The starting design was a 125-residue nanobody modelled against bacterial glucose-1-phosphate cytidylyltransferase RfbF, with all three CDRs touching the target. Every structure and outcome described here was computed, and none was measured.

Target sequence: MKVVILAGGFGTRISEESHLKPKPMIEIGEQPILWHIMKSYSYYGYNEFIICCGYKSHSIKEYFADYYLHRCDVTFDFANANELTIHNNVAEPWKVTLVDTGLNTMTGGRVKRIEKYVESETFMLTYGDGVCDVNLNVLEEYHQKQDKIATITAIQPGGRFGILDIEVDGVITNFQEKKREDGGWINGGFMVLKPEIFKLIKDDETIFENFPLEECARRNELVAYKHHGFWQCMDTLREKKLLEELVITEKAPWIKW

Starting nanobody: QLQLQESGPGLVKPSETLSLTCTVSGGSIGYYQIAWGWIRQPPGKGLEWIGHIYALPVTFYNPSLENRVTISVDTSKNQFSLKLSSVTAADTAVYYCAREGEDDEDDEEILYDYRGQGTLVTVSS

Structure prediction before any mutation:
Amino acid sequence: MKVVILAGGFGTRISEESHLKPKPMIEIGEQPILWHIMKSYSYYGYNEFIICCGYKSHSIKEYFADYYLHRCDVTFDFANANELTIHNNVAEPWKVTLVDTGLNTMTGGRVKRIEKYVESETFMLTYGDGVCDVNLNVLEEYHQKQDKIATITAIQPGGRFGILDIEVDGVITNFQEKKREDGGWINGGFMVLKPEIFKLIKDDETIFENFPLEECARRNELVAYKHHGFWQCMDTLREKKLLEELVITEKAPWIKW
Amino acid sequence: QLQLQESGPGLVKPSETLSLTCTVSGGSIGYYQIAWGWIRQPPGKGLEWIGHIYALPVTFYNPSLENRVTISVDTSKNQFSLKLSSVTAADTAVYYCAREGEDDEDDEEILYDYRGQGTLVTVSS
Repeated sequence: MKVVILAGGFGTRISEESHLKPKPMIEIGEQPILWHIMKSYSYYGYNEFIICCGYKSHSIKEYFADYYLHRCDVTFDFANANELTIHNNVAEPWKVTLVDTGLNTMTGGRVKRIEKYVESETFMLTYGDGVCDVNLNVLEEYHQKQDKIATITAIQPGGRFGILDIEVDGVITNFQEKKREDGGWINGGFMVLKPEIFKLIKDDETIFENFPLEECARRNELVAYKHHGFWQCMDTLREKKLLEELVITEKAPWIKW
Repeated sequence: QLQLQESGPGLVKPSETLSLTCTVSGGSIGYYQIAWGWIRQPPGKGLEWIGHIYALPVTFYNPSLENRVTISVDTSKNQFSLKLSSVTAADTAVYYCAREGEDDEDDEEILYDYRGQGTLVTVSS
């Protein structure tokens, strides 16, 4: 199953670091948040990634261009035609497709632009700025049993009920993208989608969380997987510092590897 | 209705430890994504952030105080606390406990959506 990661947006709220690299490349501990997300999927056996790039896409491409060099011993023989020999390769068995989806393209537009790489199959989708300890194998099984176009991971960040109206059977009858943190269920990403979702995306200006997901809800084709574990996004410097402290103190719940 | 109440001694001798407790009612302190903080206002001065805690627990302190400050949480009592060691007259202030609100990237000040009434702590012999 292929995993699509939305990595094309600006990261203007995190600090001066966002001027140098795209938000998914901002490091938590010693590795980008994008790496943490990919490691989470890889732990559950999902090793095929489609990365929707936009802002500073060259930074993401450069990260993967020499990724293996940092996970192996190498011999450069400059005296013998610059021969390169790889030793002890411990890199993950990843297949990574990096797609330039446009600087000003909205979330739905980015998803539409990678449709050909999904090959008309069910796929996973998440944002490049959030970590979660959801069991992705259980999430996929839930999606198959519900047999709906779209399954999202719903999280309850605290306080009162939020903006998702989730029925006892998990069907979402009203979807609005999160507004305020005062309780209830909100969209946590970590989605499983049937390829029919692409028919609900009109153009580059389509916001995935608006018409596509709202229409799925109106059709009773949107279900929530209620996640009671850990979820945290990285939109602000405070959130980055929290994630970093969790990694440094070895208390990060999403790190299973 | 969420309410925060500071408690502890109002007078502390120099070189001793200032100890305050914040009791939270009308809501749970146990939500891991909510930060609970301590701030103070010395006489005639502005507000100074001391630190905050998430119920994980994870703490963050003002660098100028971090060697003397400990913030802790007790989720079973719905309380969090402040200890500030080796106090001097400069630590005389009104101390507030607070729940930190959302960040505002255009504002350098820490935003609080709920705050206690404050308690005056005087450091004097």

Numbering runs sequentially along each chain, without an antibody scheme. In CDR1, Y31 and Q33 lay against target G158 and P157, while Y32 reached target G229 to W231. In CDR2, Y54, L56, V58 and F60 covered a target helix around L242 and L246. In CDR3, E100 and D103 formed salt bridges with target R238. Each candidate was compared with the parent sequence, the best design up to that point.

The first candidate, Y32E+L56A+D103E, had far weaker predicted binding. No reliable pose emerged, so only the old contacts offer clues. Y32 had rested on target F230 and hydrogen-bonded to the backbone on either side, L56 had covered target L246, and D103 had engaged target T236 and R238. Losing the ring and shortening the leucine plausibly removed useful nonpolar surface.

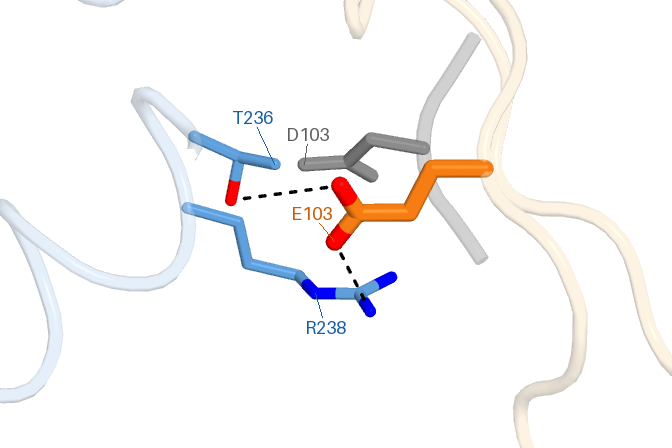
Binder D103E beside target T236 and R238, with the old side chain gray, the new one orange and target residues blue. Only one of the repeated predictions is pictured each time, with dashes for its possible hydrogen bonds; the text counts only contacts that most of the models share.

T59A+G101E+D104E was computed to be favorable and became the parent sequence. D104 had made no lasting contact, whereas the longer E104 formed a salt bridge with target R180. Binder Y31 also gained packing on target P157 and G183, and L56 on target L242. These gains apparently outweighed the losses, which included G101's backbone hydrogen bond and D103's salt bridge to target R238. Position 59 had no stable contact before or after.

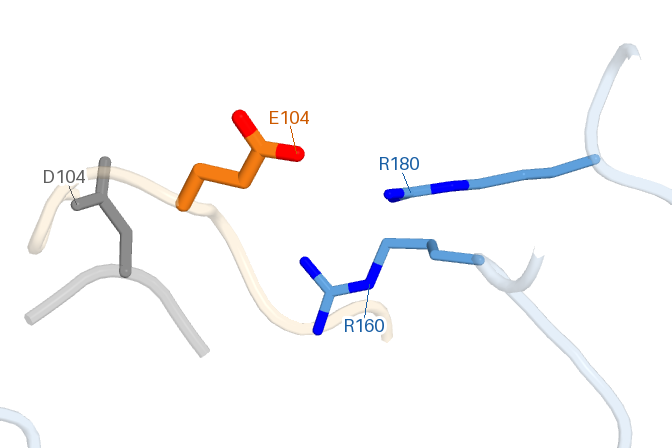
Binder D104E with target R160 and R180.

With Y32K+A35S+H52R, predicted binding was much weaker, and the nanobody could not be placed with confidence. Lysine removed the ring that had lain against target F230 and W231. Binder A35 and H52 had only grazed target R238, but an arginine at 52 may have brought a repelling charge close to it.

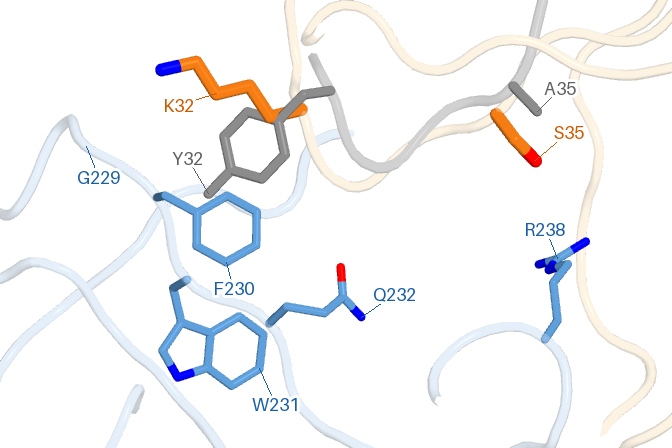
Binder Y32K+A35S with target G229 to Q232 and R238.

Y32I+E100H+E102D was predicted to be very harmful and gave no dependable pose. In the parent sequence, E100 and E102 both formed salt bridges with target R238. Histidine removed one negative charge and aspartate shortened the reach of the other. Isoleucine kept position 32 hydrophobic but lacked tyrosine's flat ring and hydroxyl. Any of these changes could have contributed.

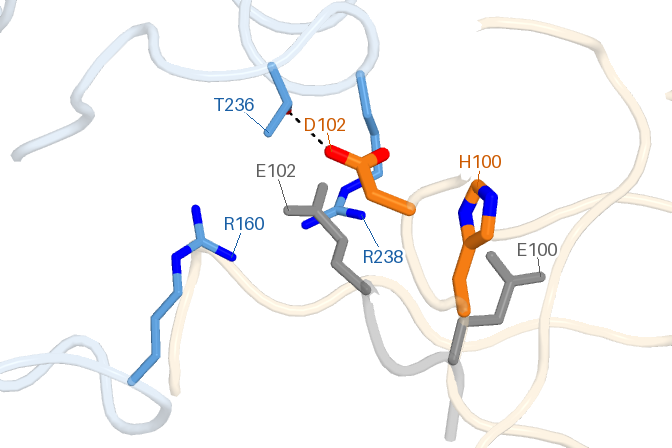
Binder E100H+E102D near target R160, T236 and R238.

The candidate Y31H+Y32H+L56R was computed to be strongly unfavorable, with its placement left uncertain. Y31 had spread over target P157, G158, D182 and G183, and the smaller, more polar histidines may have been poor stand-ins for both tyrosines. Arginine also introduced a charge where L56 had nestled among the nonpolar target residues F230, L242 and L246.

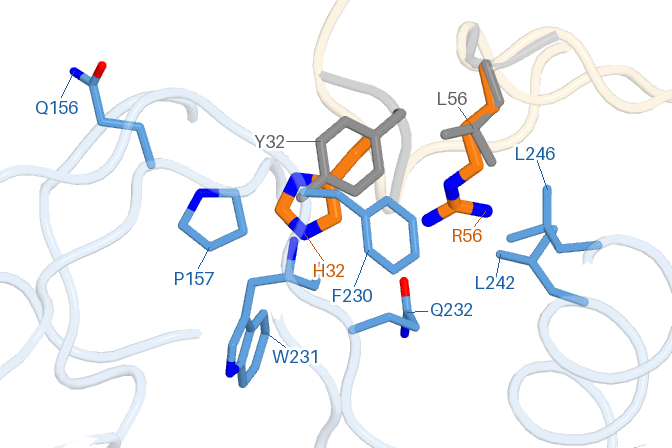
Binder Y32H+L56R laid onto the parent sequence's pose, with target residues including F230, W231, L242 and L246.

Y31N+Y32N+L56V weakened predicted binding greatly, and no trustworthy pose was found. Valine kept position 56 nonpolar, so an added charge there could not explain this result. The likelier cost was reduced coverage, since all three new side chains were smaller and neither asparagine offered an aromatic face.

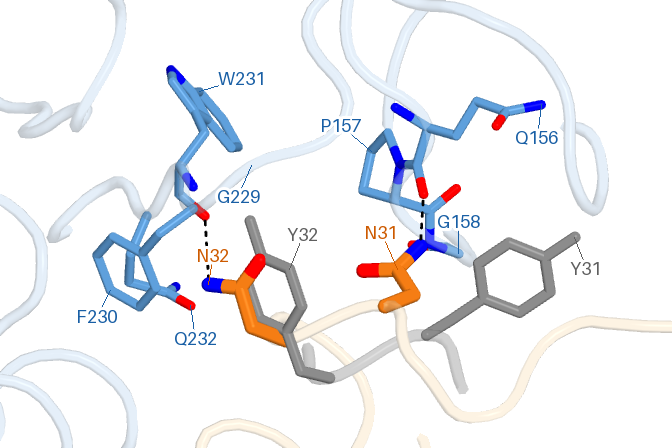
Binder Y31N+Y32N with target Q156 to G158 and G229 to Q232.

For P57G+E101A+D103N, predicted binding was stronger, and these mutations joined the parent sequence. E101 had lacked a stable partner, but A101 sat against target I163, a suitable neighbor for a methyl group. G57 brushed target K251 as proline had, and N103 lost a marginal contact with target R160. As the pose shifted, binder Y31 gained target Q156, L56 exchanged target L242 for P253, and Y32 gained packing on target G229 while losing its hydrogen bond to W231. The alanine contact may have helped, though no mutation was tested alone.

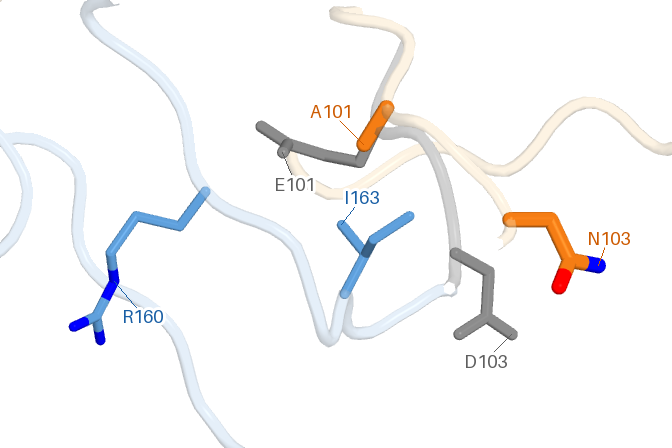
Binder E101A+D103N near target R160 and I163, with the old binder laid onto the new pose.

Y31E+N103V+Y114W was predicted to be severely harmful. In an altered pose, E31 formed a salt bridge with target R180 but gave up tyrosine's packing along target Q156 to G158. Neither V103 nor W114 held a contact, although Y114 had skimmed target K178. The result suggests that an exposed ion pair was poor compensation for a ring lying along the loop.

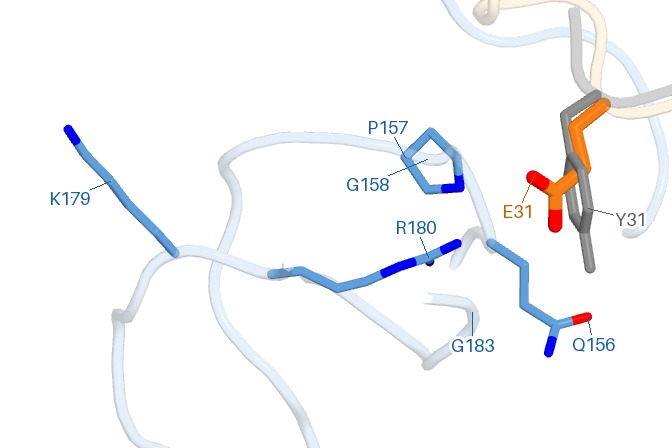
Binder Y31E with target Q156 to G158, K179, R180 and G183.

F60M+N103L+Y112F gave far weaker predicted binding and no convincing pose. F60 had lain across target K241, L242 and E245, while N103 had no regular partner and Y112 only just reached target L164. That makes F60M the leading suspect, as flexible methionine may cover a helix face less well than a rigid ring.

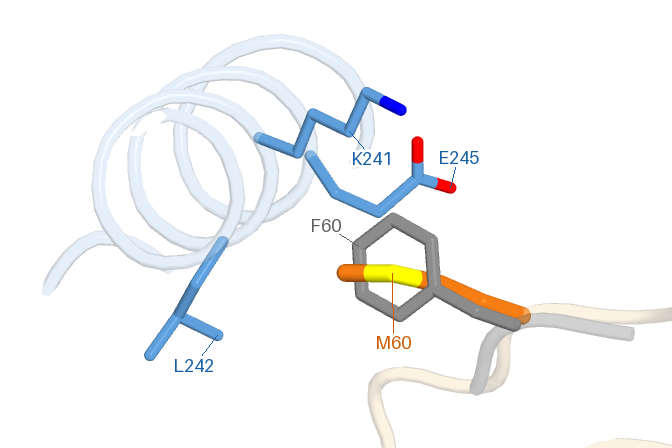
Binder F60M beside target K241, L242 and E245.

H52Y+R99S+D107S was computed to be unfavorable, though less drastically. S107 lost aspartate's packing against target T236, and S99 lost arginine's light touch on target G158 and G159. Position 52 remained at the fringe of target R238. The nanobody moved and E100 gained packing on that arginine, apparently too little to offset the other changes.

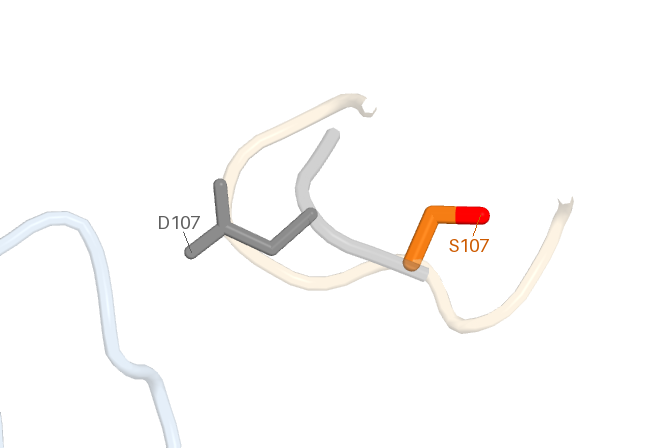
Binder D107S, with the old binder laid onto the new pose and no target residue close enough to draw.

With G27S+Y32Q+A35K, predicted binding became much weaker. Q32 still met target F230 and hydrogen-bonded to the backbone of target G229, and position 27 stayed out of contact. K35, however, placed a positive charge beside target R238, which in the shifted pose lost its hydrogen bond from binder Y54 and its salt bridge with E100. Repulsion is a reasonable explanation, although the missing tyrosine may also have mattered.

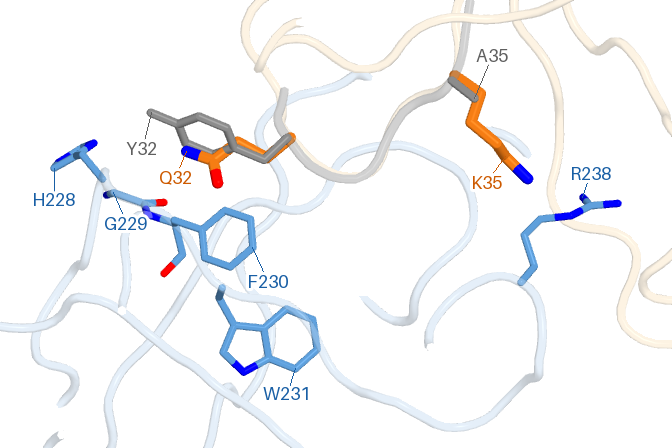
Binder Y32Q+A35K with target H228 to W231 and R238.

G27L+Y31R+Y32V was computed to be highly unfavorable. R31 made only glancing contact with target Q156 and H228, while V32 left target G229 and F230 for P157 and G158, where Y31 had been. Binder Q33 lost its hydrogen bond to target W231, and F60 came off target L242. L27 found no partner. Without its tyrosines, CDR1 seems to have slipped out of register.

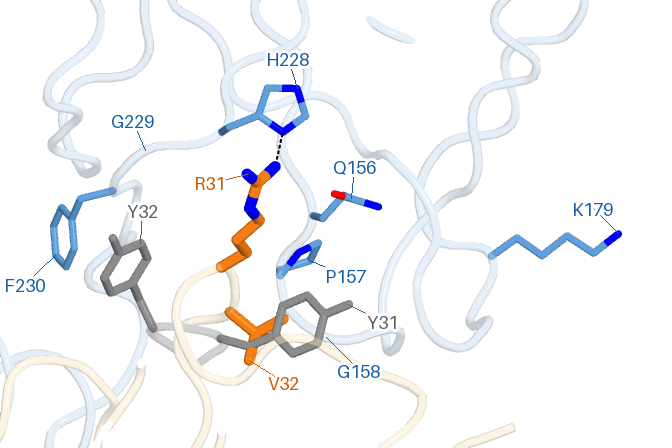
Binder Y31R+Y32V with target Q156 to G158, K179 and H228 to F230.

The candidate Y32N+Y54P+G57N was predicted to be very harmful, and its pose was unresolved. Y54 had hydrogen-bonded to target R238 while leaning on L242. Proline cannot supply that side-chain bond and, together with the loss of flexible G57, may have reshaped CDR2. Removal of the Y32 ring could equally account for the result.

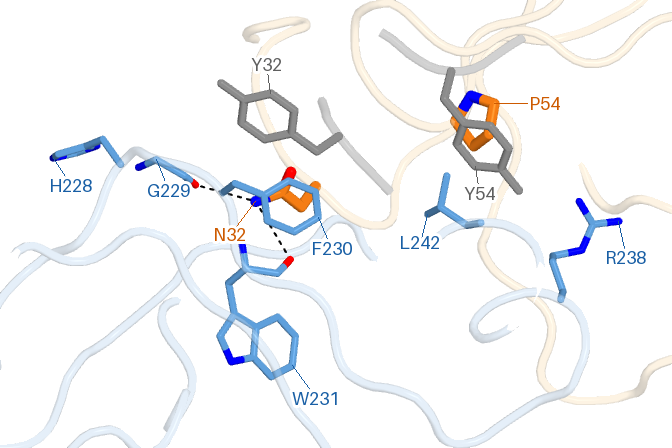
Binder Y32N+Y54P with target H228 to W231, R238 and L242.

Y54G+L111G+Y114E left predicted binding far weaker, with no reliable placement. L111 had no persistent contact and Y114 scarcely reached target K178, so the clearest loss was Y54's link to target R238 and L242. The new glycines might also have loosened their loops.

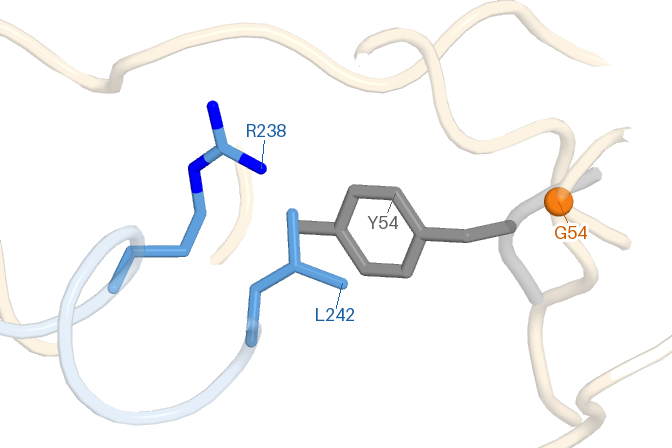
Binder Y54G beside target R238 and L242.

The best design overall carried P57G+T59A+G101A+D103N+D104E relative to the start. Its predicted binding was far stronger than the starting design's, and its interface was modelled with moderate confidence.

Final nanobody: QLQLQESGPGLVKPSETLSLTCTVSGGSIGYYQIAWGWIRQPPGKGLEWIGHIYALGVAFYNPSLENRVTISVDTSKNQFSLKLSSVTAADTAVYYCAREAENEEDDEEILYDYRGQGTLVTVSS

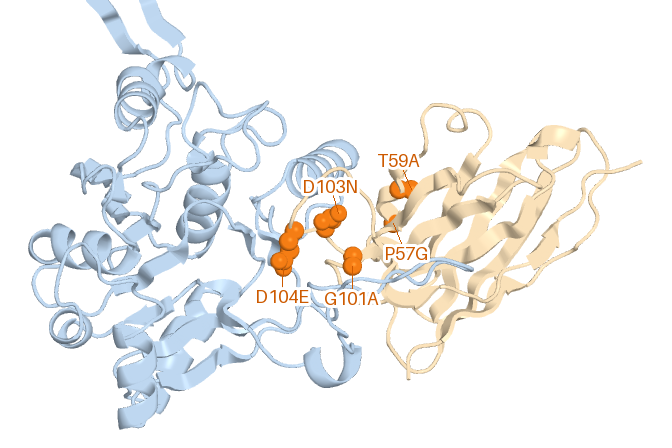
The whole final complex, with the target pale blue, the binder pale orange and side chains that differ from the start as orange spheres.

For this target, the predictions favored aromatic and hydrophobic coverage from CDR1 and CDR2. In CDR1, that meant tyrosine at 31 along target Q156 to G158 and at 32 against target F230, with Q33 bonding to the backbone of target W231. In CDR2, Y54, L56, V58 and F60 together covered the target helix around L242 and L246. The preferred CDR3 kept acidic E100 at target R238 and D107 at target T236, with a small nonpolar residue at 101 against target I163. Not every acid was needed, since those at 101 and 103 were dispensable and E102 ended near the like charge of target E239. The predictions disfavored candidates that replaced the rings at 31, 32, 54 or 60, shrank or charged L56, or added positive charge near target R238. Because the mutations came in groups, each single-position preference remains an inference.